# A nanobody against a Polynucleobacter DUF2789 protein

An aspartate juts from a helix of the target, a DUF2789 domain-containing protein from Polynucleobacter. It shares the binding site with a glycine-containing loop, a pair of arginines and a phenylalanine.

Target sequence: MSMNNRTLEELFEQLGLSSQKIHMERYIERHQLKPGSNLPDAIYWAPDQKAFLIEAKAQDSEWSEVVDQLANLLIQK

Starting nanobody: DVQLVESGGGLVQPGGSLRLSCAASGFTSSIAIMGWFRQAPGKEREFIGAINLKTDNTFYAVSVKGRFTISRDNSKNTLYLQMNSLRPEDTAVYYCAARDLGPGGDDKEDYWGQGTLVTVSS

All structures here are modelled, and every verdict on binding is computed from them rather than measured. Numbering is sequential along each chain, without an antibody scheme. Residues belong to the nanobody unless marked as the target's. Each variant is compared with the parent sequence, the best design up to that point.

## The CDRs around target Gly16, Asp48 and Phe52

In CDR3, Arg99 forms a salt bridge with target Asp48 and a hydrogen bond to the target Leu15 backbone, while Gly105 grazes target Leu17 and Ser18. What does p.Arg99Gln + p.Gly105Phe do?

Prediction: The pair is expected to hurt, and no reliable pose emerges. Glutamine cannot keep the salt bridge, though the bulk added at 105 may also matter.

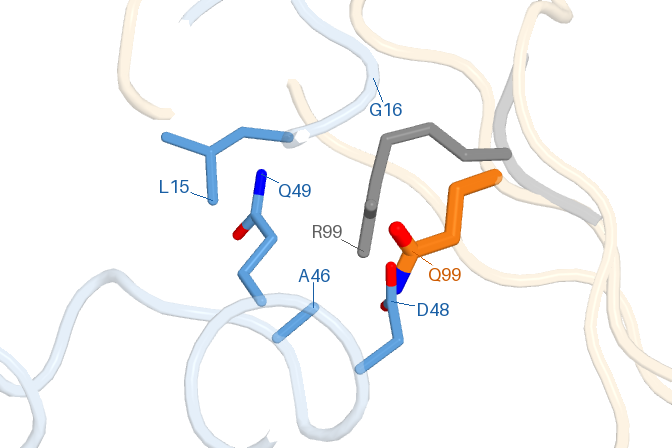
The p.Arg99Gln change, laid onto the parent's pose near target Leu15 and Asp48, with the old side chain gray, the new one orange and target residues blue. Throughout, dashed lines are the polar contacts of just the one model drawn; the text counts only contacts that most of the models share.

Phe59 in CDR2 rests against target Phe52, Glu55 and Gln59, whereas Asp107 in CDR3 has no steady partner. How does p.Phe59Gln + p.Asp107Leu fare?

Prediction: Binding is predicted to weaken, with the pose uncertain. Polar glutamine may be a poor substitute for an aromatic ring beside target Phe52.

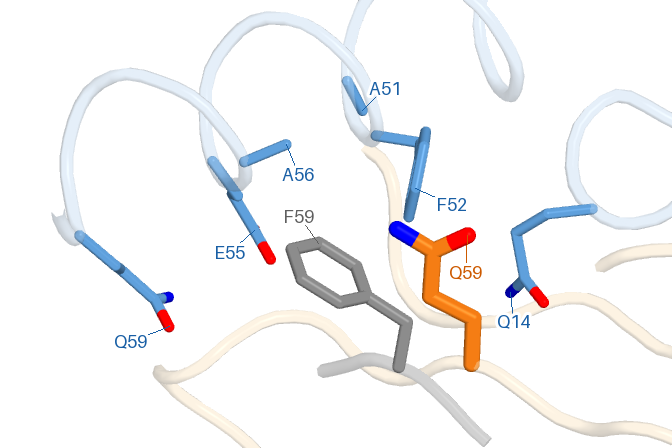
The p.Phe59Gln change beside target Phe52 and Glu55.

Ile33 in CDR1 lies against target Gly16. What follows from p.Ile33His + p.Arg99Gln, which also replaces the partner of target Asp48?

Prediction: Weaker binding is expected. The model settles on no pose, so the lost charge and the polar ring at 33 both remain suspects.

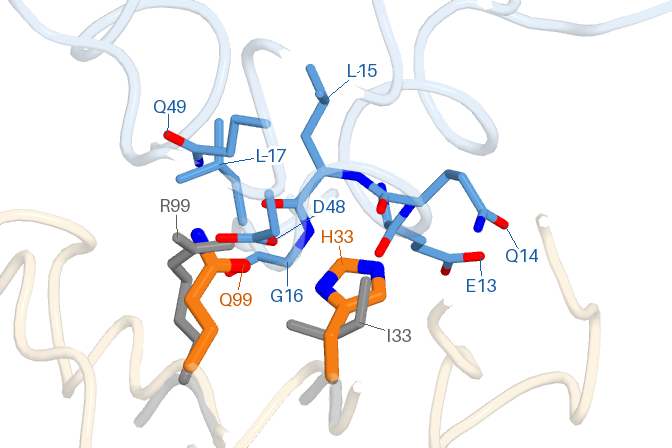
The p.Ile33His + p.Arg99Gln changes, laid onto the parent's pose near target Gly16 and Asp48.

Asn52 in CDR2 hydrogen-bonds to the target Glu13 backbone, Phe59 meets target Phe52, and Asp110 in CDR3 sits near the like-charged target Asp48. What about p.Asn52Arg + p.Phe59Met + p.Asp110Val?

Prediction: Together they are predicted to weaken binding, leaving no dependable pose. Disturbing CDR2 may outweigh any relief from repulsion. The starting nanobody remains the parent sequence.

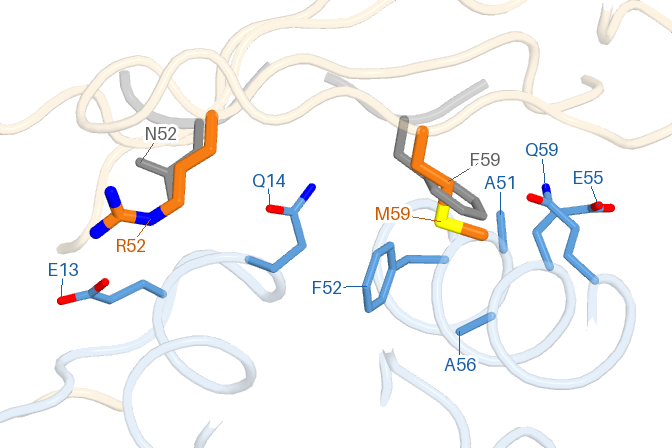
The p.Asn52Arg + p.Phe59Met changes near target Glu13 and Phe52.

With Ile33 on target Gly16 and Asp107 unpartnered, what comes of p.Ile33Leu + p.Asp107Asn?

Prediction: This variant is expected to help and becomes the parent sequence. Leu33 keeps the contact, and Asn107 brushes target Leu17. Val62 gains contacts with target Glu55 and Gln59, while framework Phe37 leaves target Pro47. Shedding a negative charge may suit a site containing target Asp48, but neither change is isolated.

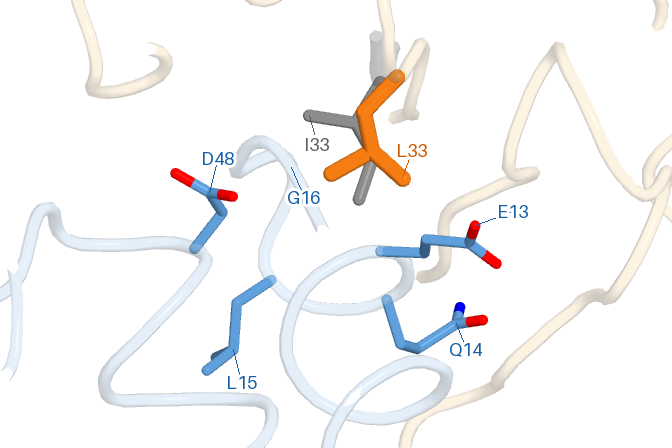
The p.Ile33Leu change beside target Leu15 and Gly16.

Leu33 now touches target Gly16, and Pro103 in CDR3 makes no lasting contact. Where does p.Leu33Ile + p.Pro103Asp lead?

Prediction: It is predicted to strengthen binding, and both changes carry forward. Ile33 stays on target Gly16, and Asp103 only skims target His23. Phe37 regains target Pro47, and Asn107 hydrogen-bonds to the target Tyr44 backbone, perhaps because CDR3 settles differently without proline.

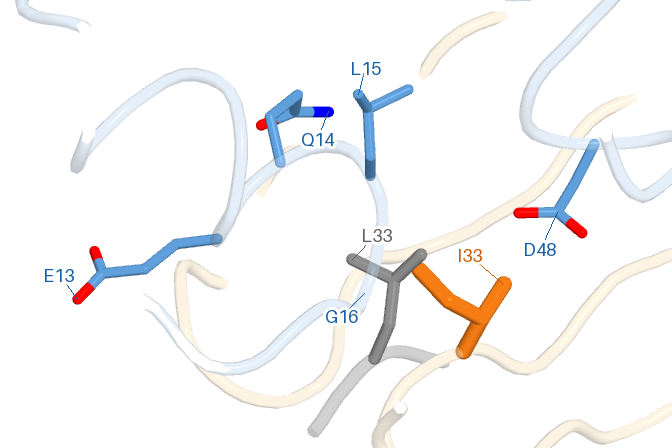
The p.Leu33Ile change beside target Leu15 and Gly16.

Ile33 contacts target Gly16, Gly102 in CDR3 has no regular partner, and Asn107 hydrogen-bonds to target Tyr44 and Gln49. What is the effect of p.Ile33Tyr + p.Gly102Val + p.Asn107Met?

Prediction: Binding is predicted to weaken greatly, and the pose is unresolved. Tyrosine may crowd the target loop, valine may restrict CDR3, and methionine cannot reproduce the amide's hydrogen bonds.

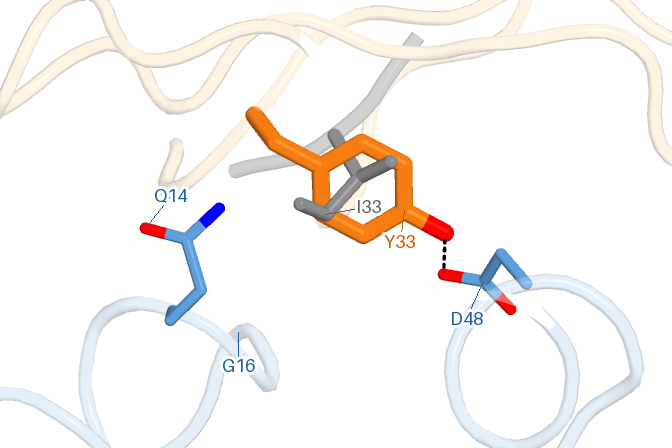
The p.Ile33Tyr change near target Gln14, Gly16 and Asp48.

## CDR3 and CDR2 along the target helices

Asp103 skims target His23, while Asn107 holds target Tyr44 and Gln49. How does p.Asp103Gln + p.Asn107His compare?

Prediction: It is expected to hurt. Gln103 finds no stable contact, and His107 only grazes target Leu17, Ala46 and Gln49. Losing the asparagine's hydrogen bonds is a plausible cause.

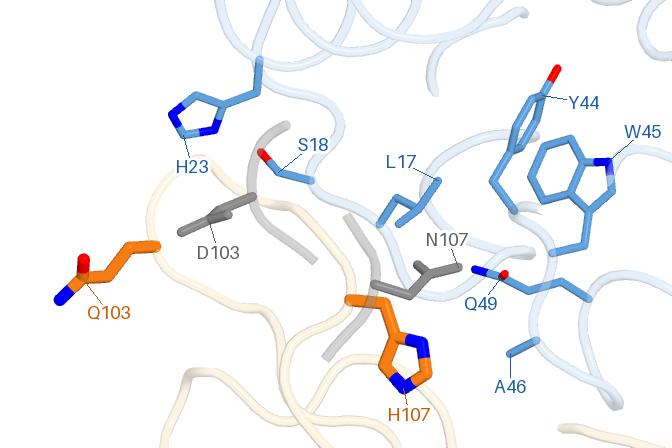
The p.Asp103Gln + p.Asn107His changes near target His23, Tyr44 and Gln49.

Asn57 in CDR2 just reaches target Gln14, as Asp103 does target His23. What happens with p.Asn57Ser + p.Asp103His?

Prediction: Modelled binding weakens, although Ser57 gains a hydrogen bond to target Gln14. His103 has no steady partner. An acid at 103 may better complement the target's Arg26 and Arg30 from a distance, but direct contacts do not explain the result.

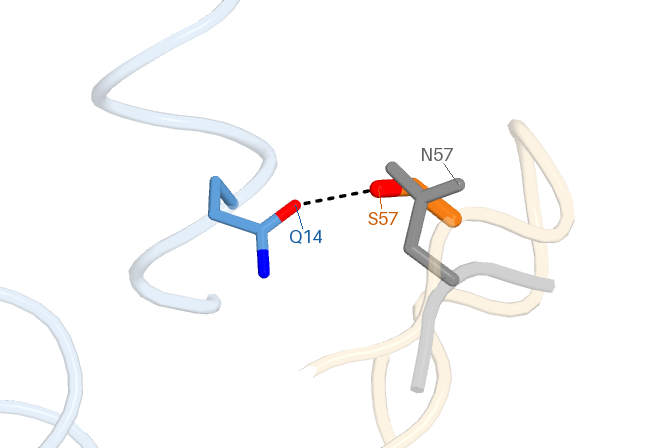
The p.Asn57Ser change beside target Gln14.

Arg99 bonds to target Leu15 and Asp48, Asp103 grazes target His23, and Gly104 lightly meets target His23 and Arg26. What does p.Arg99Pro + p.Asp103Glu + p.Gly104Glu bring?

Prediction: The trio is predicted to strengthen binding and gives the next parent sequence. Pro99 nestles against target Ala46 and Asp48, Glu103 stays free, and Glu104 forms a salt bridge with target Arg30. The Gly35 backbone now hydrogen-bonds to target Asp48. These gains may offset the bonds lost at 99 and 107.

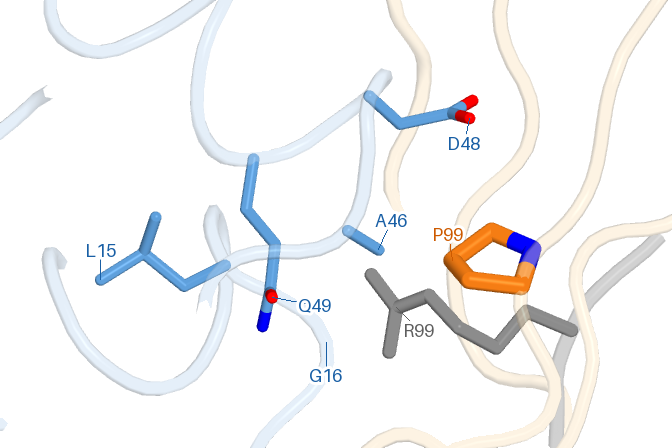
The p.Arg99Pro change near target Ala46 and Asp48.

Leu101 in CDR3 leans on target Gly16 and Gln49, and Glu104 pairs with target Arg30. How does p.Leu101Pro + p.Glu104Ser turn out?

Prediction: It is expected to hurt badly, and no trustworthy pose results. Giving up both leucine's packing and the salt bridge may leave CDR3 poorly anchored.

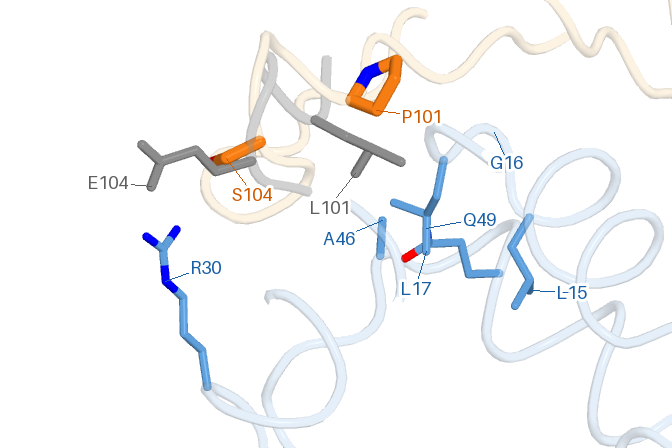
The p.Leu101Pro + p.Glu104Ser changes near target Gly16, Arg30 and Gln49.

Pro99 sits against target Ala46 and Asp48, while Asp106 in CDR3 bonds to target Arg30 and His31. What of p.Pro99Arg + p.Asp106Glu?

Prediction: Much weaker binding is predicted. Arg99 recovers its bonds to target Leu15 and Asp48. Glu106 keeps the salt bridge with target Arg30 and touches target Tyr27, but lacks the hydrogen bond to target His31. Gly35 also loses its bond to target Asp48. These trades do not readily explain so large a drop.

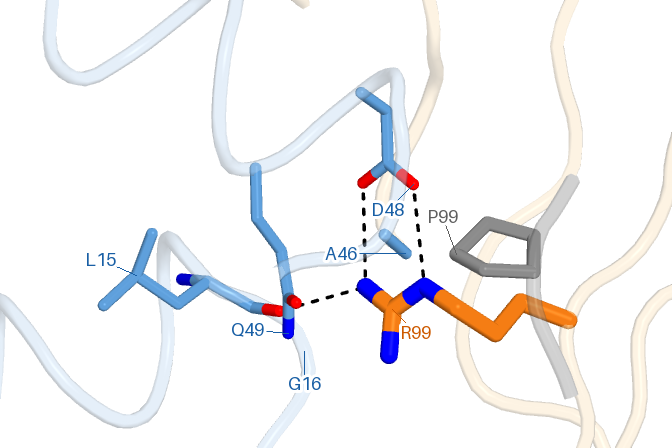
The p.Pro99Arg change near target Leu15 and Asp48.

Leu101 still meets target Gly16 and Gln49, and Glu104 meets target Arg30. What results from p.Leu101Pro + p.Glu104Gly?

Prediction: Computed binding falls sharply, with no clear pose. Like serine, glycine offers no charge to a loop that, in this parent sequence, may have little other support.

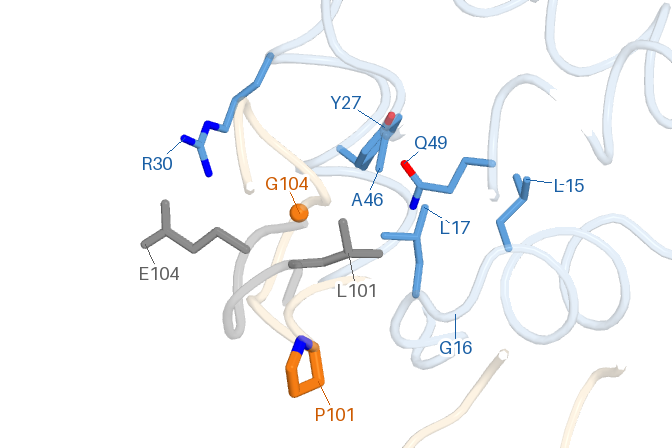
The p.Leu101Pro + p.Glu104Gly changes near target Gly16, Tyr27 and Arg30.

Here Ile33 covers target Leu15 and Gly16. How does p.Ile33Val + p.Glu104Gly perform, given that Glu104 pairs with target Arg30?

Prediction: This variant is expected to hurt considerably, and its placement is uncertain. The missing acid is again a candidate, though shorter valine may also fit less snugly.

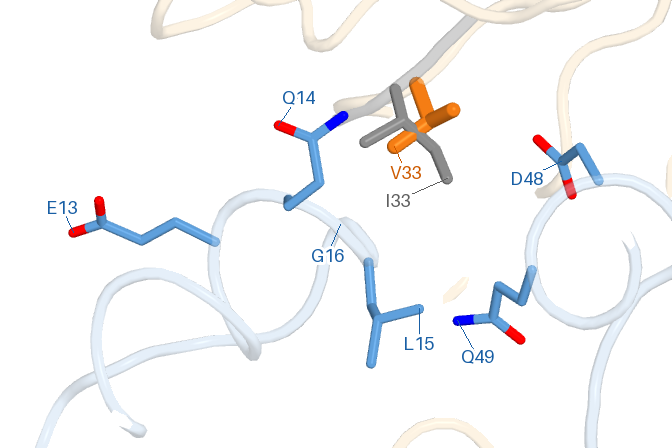
The p.Ile33Val change beside target Leu15 and Gly16.

Starting from Pro99 on target Ala46 and Asp48, and Glu104 on target Arg30, what does p.Pro99Arg + p.Glu104Gly do?

Prediction: It is predicted to weaken binding markedly. Arg99 pairs with target Asp48, but Gly104 merely brushes target His23 and Arg26, and Ile33, Gly35 and Phe37 lose contacts. The regained salt bridge apparently cannot compensate.

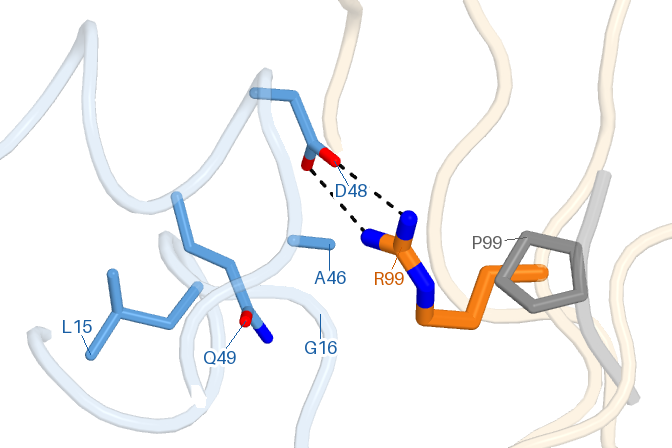
The p.Pro99Arg change near target Asp48, with the parent laid onto the new pose.

Phe59 lies among target Phe52, Glu55, Ala56, Gln59 and Trp63, while Pro99 adjoins target Ala46 and Asp48. What follows from p.Phe59Thr + p.Pro99Leu?

Prediction: A large loss of binding is expected, without a settled pose. Threonine is probably too small to cover this patch, although leucine may share the blame.

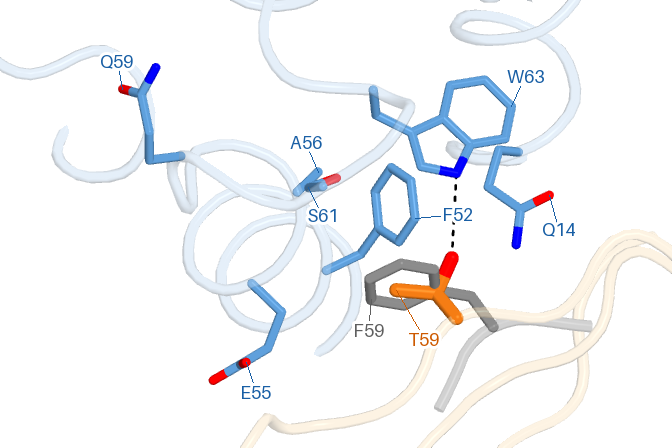
The p.Phe59Thr change near target Phe52, Glu55 and Trp63.

## Around target Pro47 and the Gly16 loop

Pro99 touches target Ala46 and Asp48, and Glu109 in CDR3 has no consistent contact. How does p.Pro99Arg + p.Glu109Tyr fare?

Prediction: The pair is expected to help, and both changes are kept. The pose shifts, with Tyr109 lying against target Pro47 and hydrogen-bonding to target Asp48. Arg99 forms a salt bridge with that aspartate and bonds to the backbone of target Leu15 and Gly16. Since other variants restoring arginine fare poorly, its value probably depends on the accompanying change.

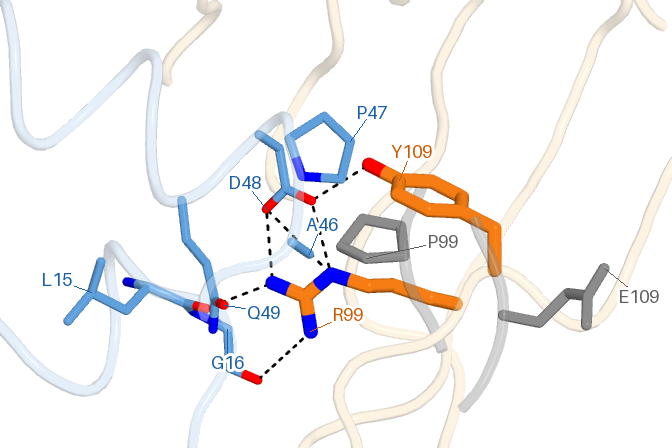
The p.Pro99Arg + p.Glu109Tyr changes near target Gly16, Pro47 and Asp48.

Thr55 in CDR2 presses against target Glu13 and Gln14, hydrogen-bonding to the latter, and Leu101 spans target Gly16, Leu17 and Ser18. What comes of p.Thr55Asn + p.Leu101Phe?

Prediction: Binding is predicted to weaken substantially. Asn55 keeps the hydrogen bond but loses the packing, and Phe101 no longer contacts target Gly16. A poorer fit along this stretch may be responsible.

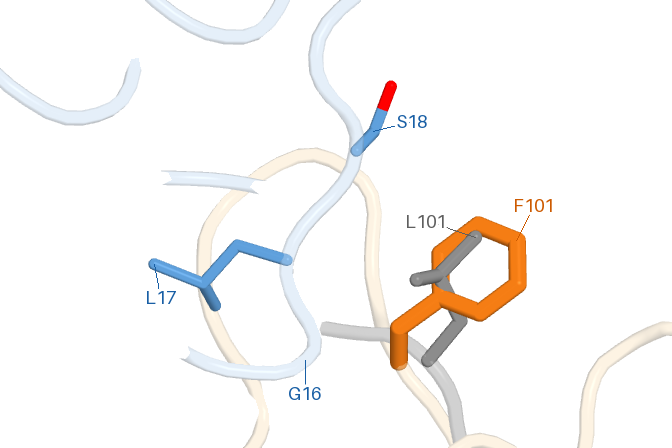
The p.Leu101Phe change beside target Gly16, Leu17 and Ser18.

Leu101 lies along that same target loop, and Glu104 now pairs with both target Arg26 and Arg30. What does p.Leu101Pro + p.Glu104Gly do in this parent sequence?

Prediction: Predicted binding is about unchanged, and the parent sequence stays. Pro101 retains target Leu17 and Ser18, Gly104 only skims the arginines, and Gly102 loses its backbone bonds to target Gly16 and Ser18. New packing by Ala32, Lys54 and Phe59 may compensate, or Arg99 and Tyr109 may support CDR3 enough to tolerate a previously costly pair.

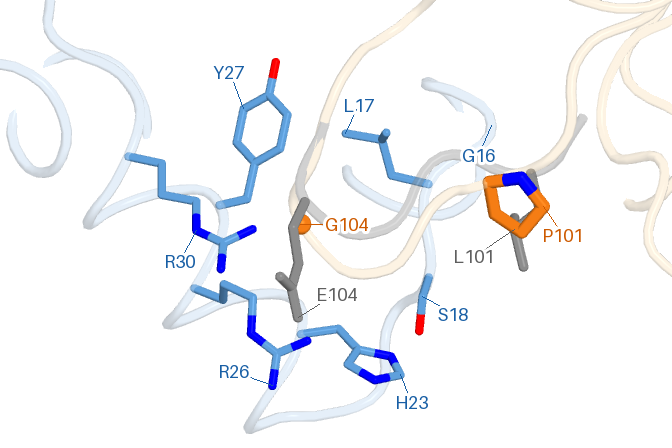
The p.Leu101Pro + p.Glu104Gly changes near target Leu17, Ser18, Arg26 and Arg30.

## The whole interface

The best design differs from the start by p.Pro103Glu + p.Gly104Glu + p.Asp107Asn + p.Glu109Tyr. It is predicted to bind far better than the start, with a confidently modelled interface.

Its sequence: DVQLVESGGGLVQPGGSLRLSCAASGFTSSIAIMGWFRQAPGKEREFIGAINLKTDNTFYAVSVKGRFTISRDNSKNTLYLQMNSLRPEDTAVYYCAARDLGEEGDNKYDYWGQGTLVTVSS

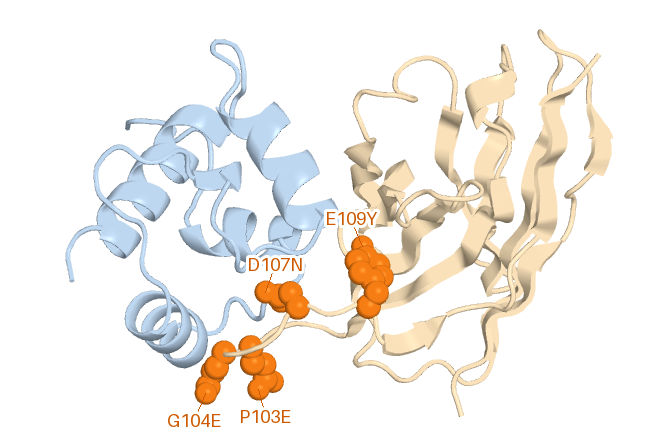
The final complex, with the target pale blue, the nanobody pale orange and side chains that differ from the start as orange spheres.

The predictions favor surrounding target Asp48 with Arg99 and Tyr109, while framework Phe37 and Phe47 cover target Pro47. They also favor an acid at 104 facing target Arg26 and Arg30, another at 103, and a small amide at 107 for target Gln49. Along the target's Gly16 loop, the preferred design uses aliphatic Ile33 and Leu101 plus backbone hydrogen bonds from Gly102. CDR2 supplies polar Asn52, Lys54, Thr55 and Asn57 for target Glu13 and Gln14, and aromatic Phe59 for target Phe52.

The predictions disfavor variants with aromatic rings at 33 or 101, glutamine at 99, or no ring at 59. Removing the acid at 104 is tolerated only in the design carrying Arg99 and Tyr109. Because every variant combines changes, each of these preferences is an inference that depends on its neighbors.